Q: The target is an Ostreidae C-type lectin domain-containing protein: MSLLRTFNDSRTFCSSLSPPAYVIEVQSQAENDWLLELTATLCEAPNKYWLNGYDTDNSGTFTWINGQNQTTYTNWHTGQPDDFYGIGSEKCIVSSTGFEGVWVDIQCTESRPVVCERNV

The starting nanobody, numbered sequentially, is: QVQLQESGGGLVQPGGSLRLSCAASGFTFSDYAMNWVRQAPGEGREWVSSIFYRGGRTYYADSVKGRFTIARDNVKNTLYLLMDSLKSDDTAVYYCAREDATAKSPEDQYSSWGQGTQVTVSS

Modelled complex:
């Protein structure tokens, strides 16, 4: 069973690995497919996994925290991001692995599983 | 009105087989990932299997992998669970559940549940 963490605890967890990693950033369909294949091997329910994206200026525009190469790839579910609880209330992103990895913005204080990745 | 109705449960001997069905209505079935979740007496609910909204990709709990097969028919709006090599530990009420792709909290992961169908594996 994958452990559930807030977004900030997930960042700390990934960075504490040896060697250090960061929360997954999905910048292409190929990376999305990789996330789906990896999570399918876990013998666990599909879930909503943290992505390393953040709405730093409350504009509703999300950027990748670790990556400086901001691609145009997105995979938002229809109607997302929606800031459901008000402007700036949902500054974090999850990937819904049961729905082809579509993205949903959520509160960063929710508890969700994480996949860590590393630069080669 | 979203409705999910399970059927196909019953009493079966160890090693036996059953096919569960879940008839869906009141929503566009082909837009939703679907799940089987079971609850044994005195236990919490345990996720069993999931299938993507278009079929193809399937997921299984370790306890049922290799014995159970999830399938869906998006024309008939029906979810299936084919259970083979049944064991006494499989005794439970089996629920089908509609996944919510955009749920904001883990407790809202399933937006709709059926009433359940009892499976009893006993010699």
């Amino acid at each position: 069973m994958s452990l559930l963490r807030t977004f900030n605890d997930s960042r700390t967890f990934c960075s504490s690995l040896s060697p250090p990693a960061y929360v997954i950033e999905v910048q292409s369909q190929a990376e999305n497919d990789w996330l789906l294949e990896l999570t399918a091997t876990l013998c666990e329910a599909p879930n909503k996994y943290w992505l390393n994206g953040y709405d730093t200026d409350n504009s509703g525009t999300f950027t990748w925290i670790n990556g400086q190469n901001q691609t145009t790839y997105t995979n938002w579910h229809t109607g997302q991001p929606d800031d459901f609880y008000g402007i700036g209330s949902e500054k974090c992103i999850v990937s819904s692995t049961g729905f082809e990895g579509v993205w949903v913005d959520i509160q960063c204080t929710e508890s969700r599983p994480v996949v860590c990745e590393r630069n080669v | 009105q979203v409705q999910l109705q399970e059927s196909g449960g019953g009493l079966v001997q160890p090693g036996g087989s059953l096919r569960l069905s879940c008839a869906a209505s009141g929503f566009t079935f082909s837009d939703y990932a679907m799940n089987w979740v079971r609850q044994a007496p005195g236990e919490g609910r345990e996720w069993v299997s999931s299938i993507f909204y278009r079929g193809g990709r399937t997921y299984y709990a370790d306890s049922v992998k290799g014995r159970f097969t999830i399938a869906r028919d998006n024309v008939k709006n029906t979810l299936y669970l084919l259970m083979d090599s049944l064991k006494s530990d499989d005794t439970a009420v089996y629920y089908c559940a509609r996944e919510d792709a955009t749920a904001k909290s883990p407790e809202d992961q399933y937006s709709s549940w059926g009433q359940g169908t009892q499976v009893t594996v006993s010699s």

A: The structures and binding changes discussed here are computed predictions, not measurements.

Q: What does the first step, lysine 104 to glutamate in CDR3, do?

A: It is predicted to be neutral, so the start remains the incumbent. Salt bridges to the target's Asp82, Glu90 and Asp105 disappear, and the new acid lies near its Glu110. Fresh hydrogen bonds to target Gln107 and Arg112 may compensate.

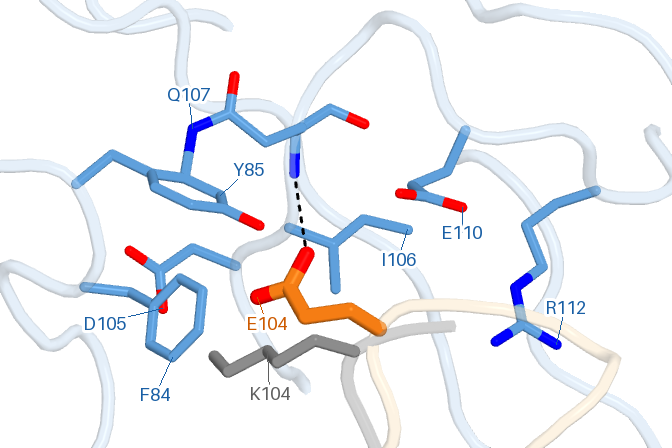
Lysine 104 (gray) to glutamate (orange), with target residues in blue, including Asp105, Gln107, Glu110 and Arg112. These views use one predicted model apiece and draw its polar contacts as dashes; the discussion ignores those that don't recur across predictions.

Q: And arginine 57 to tyrosine, in CDR2?

A: The predicted effect is negative, so arginine stays. It rests against target Leu36 and forms a salt bridge with Glu37. Losing that charge pairing may matter, but the variant cannot be placed reliably.

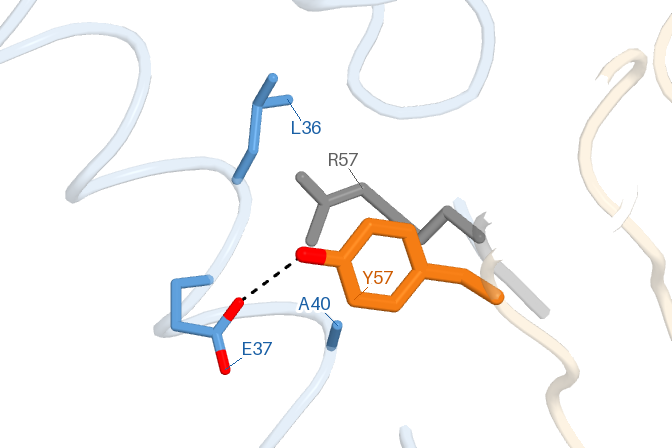
Arginine 57 to tyrosine, with target Leu36, Glu37 and Ala40.

Q: How does alanine 101 to aspartate fare in CDR3?

A: It is predicted to be very damaging and is dropped. Alanine touches target Phe99 while its backbone hydrogen-bonds to Ser96. A charge probably suits that aromatic neighbour poorly, though the new pose is uncertain.

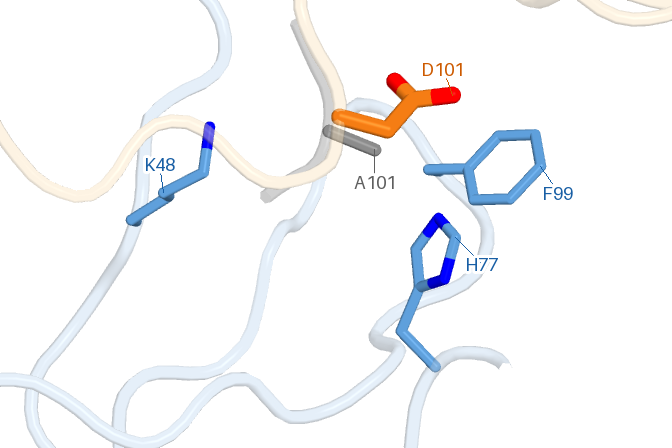
Alanine 101 to aspartate, with target Lys48, His77 and Phe99.

Q: What about proline 106 to tyrosine, also in CDR3?

A: That is predicted to be harmless, but no better, so the incumbent stands. Proline lies against target Arg112, whereas tyrosine only grazes it, along with Met1, Asn47 and Glu110.

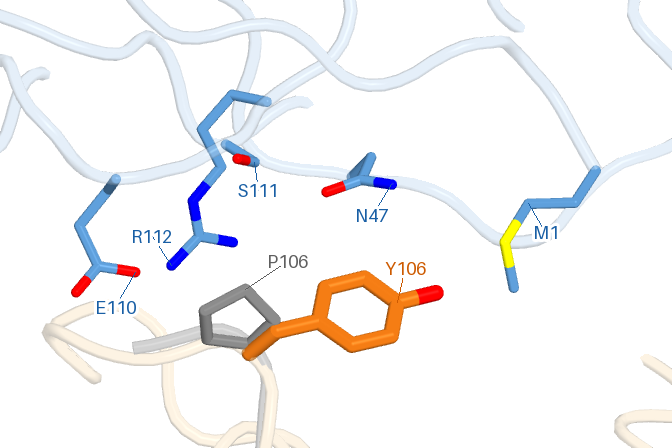
Proline 106 to tyrosine, with target Met1, Asn47, Glu110 and Arg112.

Q: And alanine 33 to serine, in CDR1?

A: The edit is predicted to be tolerated, without displacing the incumbent. Serine, still small, keeps the contact with target Phe99 and adds a hydrogen bond to the Gly98 backbone, while binder Thr102 loses touch with target Gln80.

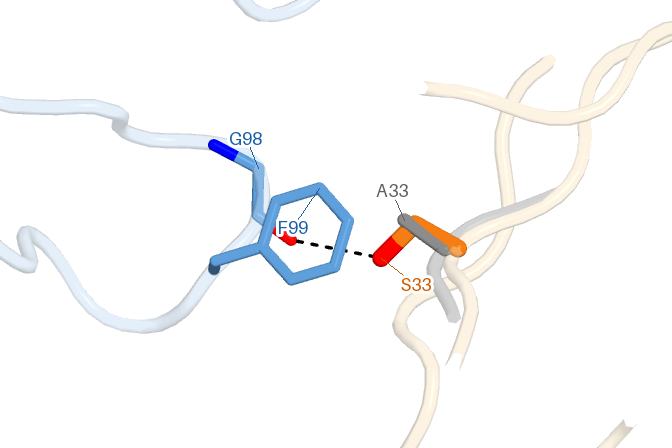
Alanine 33 to serine, with target Gly98 and Phe99.

Q: What comes of proline 106 to isoleucine?

A: It is predicted to be advantageous, giving a new incumbent. Packing against target Arg112 gives way to faint contacts with Leu4, Glu110, Ser111 and Arg112. These do not explain the gain; perhaps removing proline frees the loop's backbone, though tyrosine brings no such benefit.

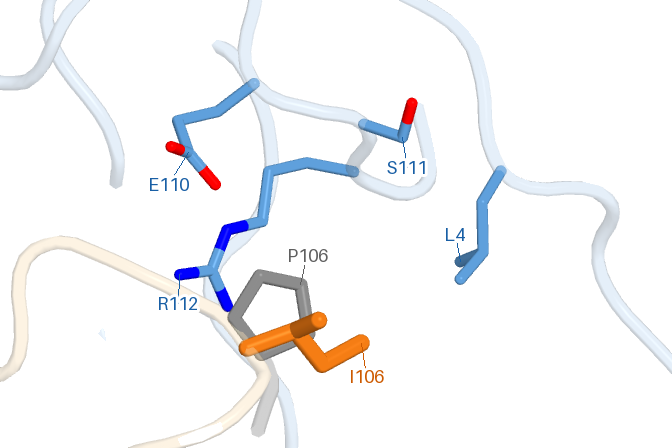
Proline 106 to isoleucine, with target Leu4, Glu110, Ser111 and Arg112.

Q: And phenylalanine 52 to serine, in CDR2?

A: The predicted effect is positive, and serine joins Ile106 in the incumbent. The ring lies against target Thr97, Gly98 and Glu100; serine merely brushes the latter two. Binder Ala101, however, gains contacts with target Lys48 and His77, suggesting that less bulk lets the loops settle better.

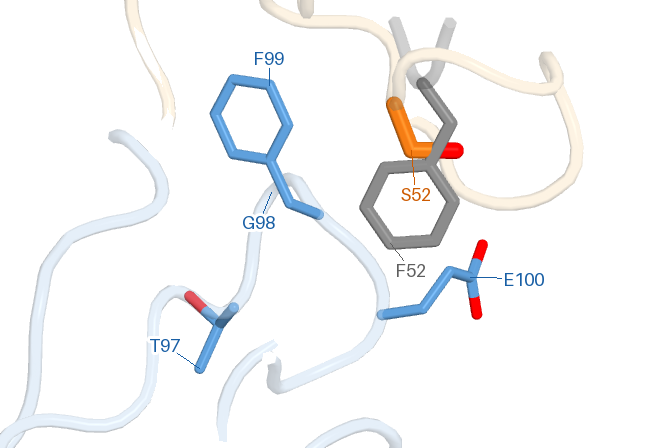
Phenylalanine 52 to serine, with target Thr97, Gly98 and Glu100.

Q: What does tyrosine 59 to leucine do in CDR2?

A: Predicted binding hardly changes, and tyrosine stays. Leucine loses the hydrogen bond to the target's Thr97 backbone but still packs against Ala40 and Pro46, so nonpolar contact seems the more important role.

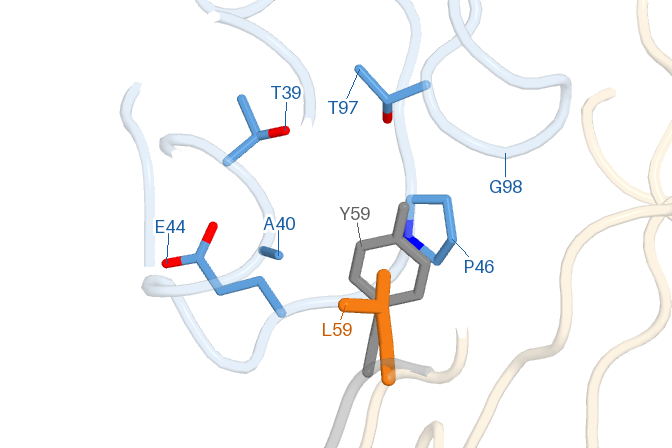
Tyrosine 59 to leucine, with target Ala40, Pro46 and Thr97.

Q: How about tyrosine 32 to alanine, in CDR1?

A: This step is predicted to be harmless, though it is not kept. Either side chain only skims target Phe99, so the binder's ring apparently contributes little.

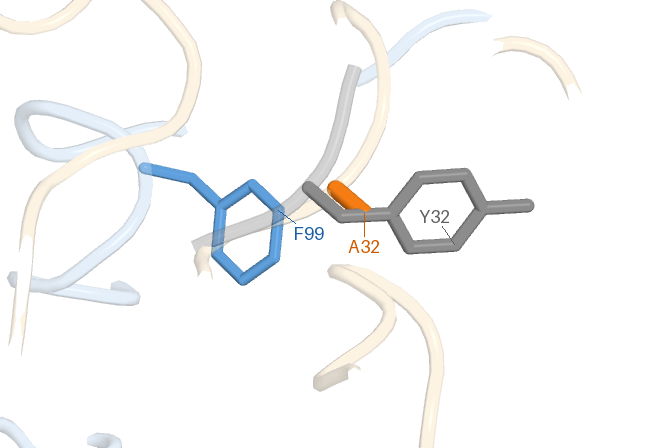
Tyrosine 32 to alanine, with target Phe99.

Q: And tyrosine 59 to glycine?

A: The predicted effect is strongly negative, so the incumbent holds. Glycine keeps no stable contact, giving up target Ala40, Pro46 and Thr97, and binder Trp47 loses target Cys43. Since leucine is tolerated, lost packing or added flexibility is the likely cause.

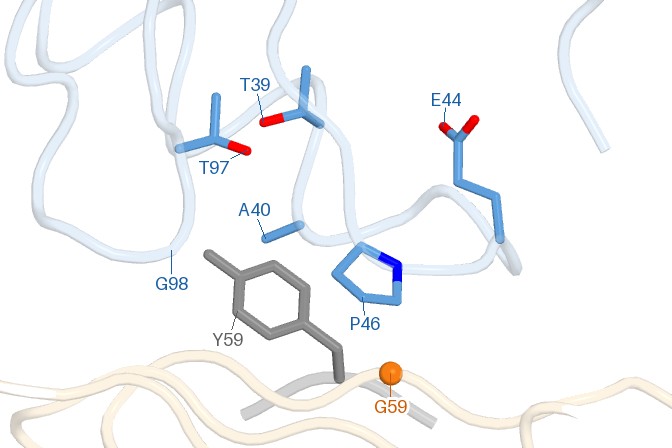
Tyrosine 59 to glycine, with target Ala40, Pro46 and Thr97.

Q: What happens with arginine 57 to lysine?

A: Lysine is predicted to be tolerated, with no gain, and arginine remains. The incumbent's arginine touches target Leu36 and Glu37, while lysine retains only Leu36. Given the tyrosine result, a long, positive side chain may be what counts.

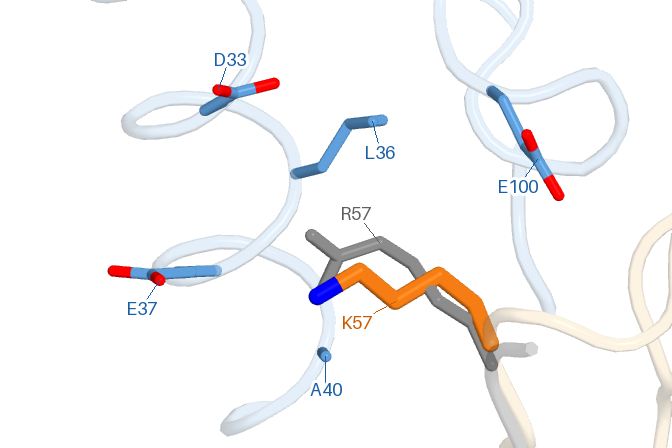
Arginine 57 to lysine, with target Asp33, Leu36 and Glu37.

Q: And glutamate 99 to arginine, in CDR3?

A: That is predicted to be severely harmful and is discarded. Packing against target Phe99 is traded for a hydrogen bond to the Pro46 backbone. A longer, positive side chain may fit badly near target Lys48.

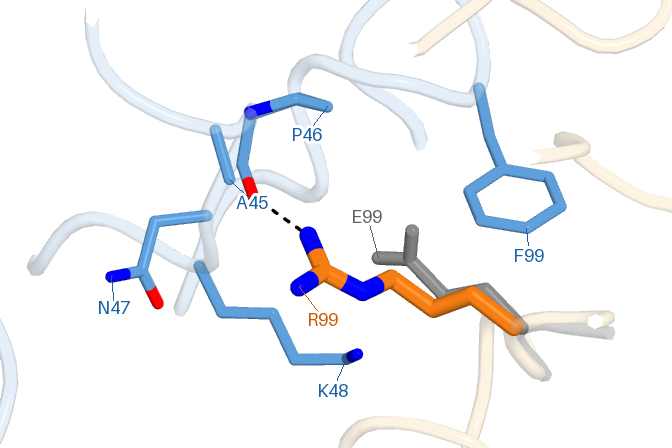
Glutamate 99 to arginine, with target Pro46, Lys48 and Phe99.

Q: How does lysine 104 to glutamate fare on the present incumbent?

A: Here it is predicted to be helpful, and it is carried forward. Lysine's salt bridges to target Asp82, Glu90 and Asp105 go, but glutamate now pairs with Lys91, besides touching Ile106 and hydrogen-bonding to the Gln107 backbone. Binder Arg54 also gains a salt bridge to target Glu100. Neither new bridge appears in the first step, so the binder's Ser52, Ile106 or both may enable them.

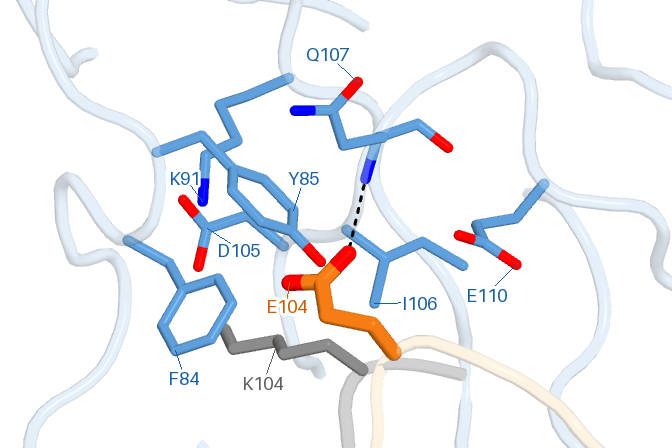
Lysine 104 to glutamate, with target Lys91, Ile106, Gln107 and Glu110.

Q: What about glycine 55 to tyrosine, in CDR2?

A: The predicted effect is neutral, leaving the incumbent unchanged. Tyrosine leans on target Glu100, which glycine scarcely reaches, but binder Ser52, Arg54 and Gly56 lose contacts with that residue, plausibly cancelling the benefit.

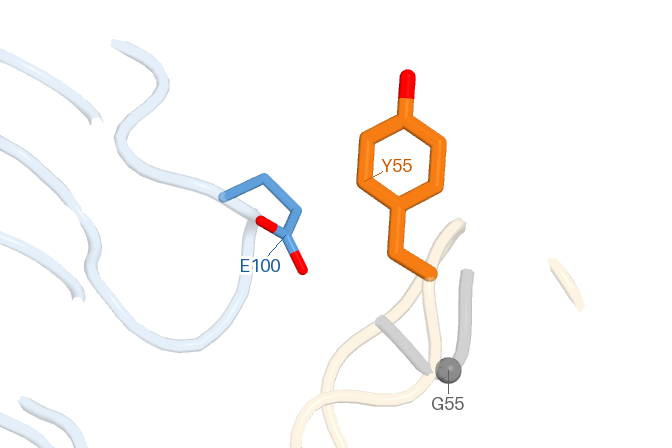
Glycine 55 to tyrosine, with target Glu100.

Q: And alanine 33 to histidine?

A: Histidine is predicted to be highly damaging, so alanine stays. Alanine sits against target Gly98 and Phe99, while the variant has no dependable modelled position. With serine tolerated earlier, crowding is a reasonable inference.

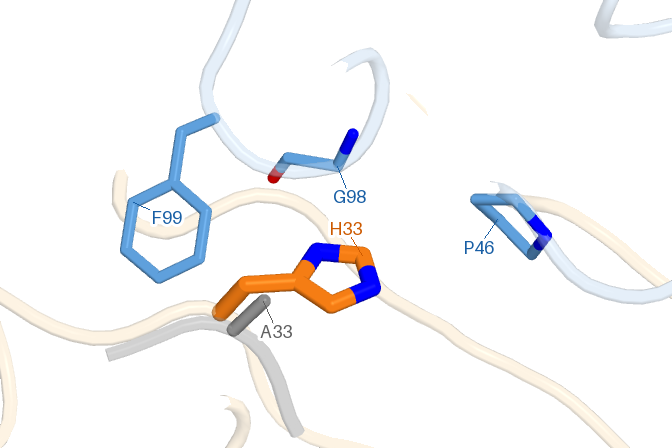
Alanine 33 to histidine, with target Pro46, Gly98 and Phe99.

Q: Which design ranks highest overall?

A: The one combining phenylalanine 52 to serine, lysine 104 to glutamate and proline 106 to isoleucine. Together they are predicted to be strongly advantageous over the start, and the interface is confidently modelled.

Its sequence is: QVQLQESGGGLVQPGGSLRLSCAASGFTFSDYAMNWVRQAPGEGREWVSSISYRGGRTYYADSVKGRFTIARDNVKNTLYLLMDSLKSDDTAVYYCAREDATAESIEDQYSSWGQGTQVTVSS

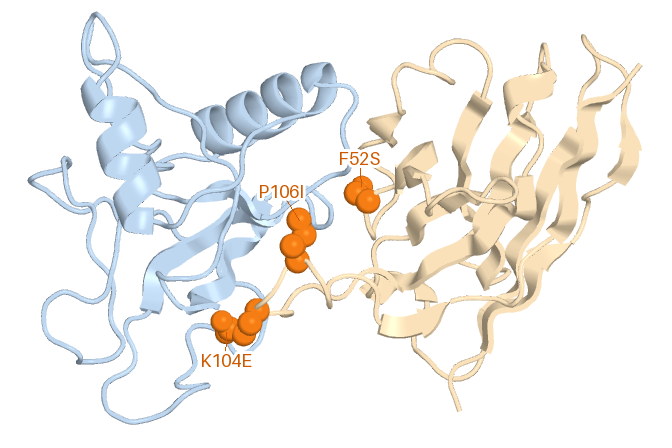
The final complex, with the target pale blue, the binder pale orange, and its Ser52, Glu104 and Ile106 side chains as orange spheres.

Q: What does this target want from a binder?

A: Around target Phe99, the predictions favor a small binder residue at 33, alanine at 101 and glutamate at 99, alongside Tyr53. Target Pro46 is covered by binder Trp47, Ser50 and a substantial side chain at 59, either tyrosine or leucine. Near target Leu36 and Glu37, binder position 57 suits arginine or lysine.

They also favor serine at binder position 52, beside target Glu100, and isoleucine at 106, against target Leu4. With those present, glutamate at 104 is preferred and pairs with target Lys91.

The choices predicted to harm the binder are histidine at 33, tyrosine at 57, glycine at 59, arginine at 99 and aspartate at 101. They suggest avoiding added bulk or altered charge around target Phe99, and preserving the packing over its Ala40 and Pro46.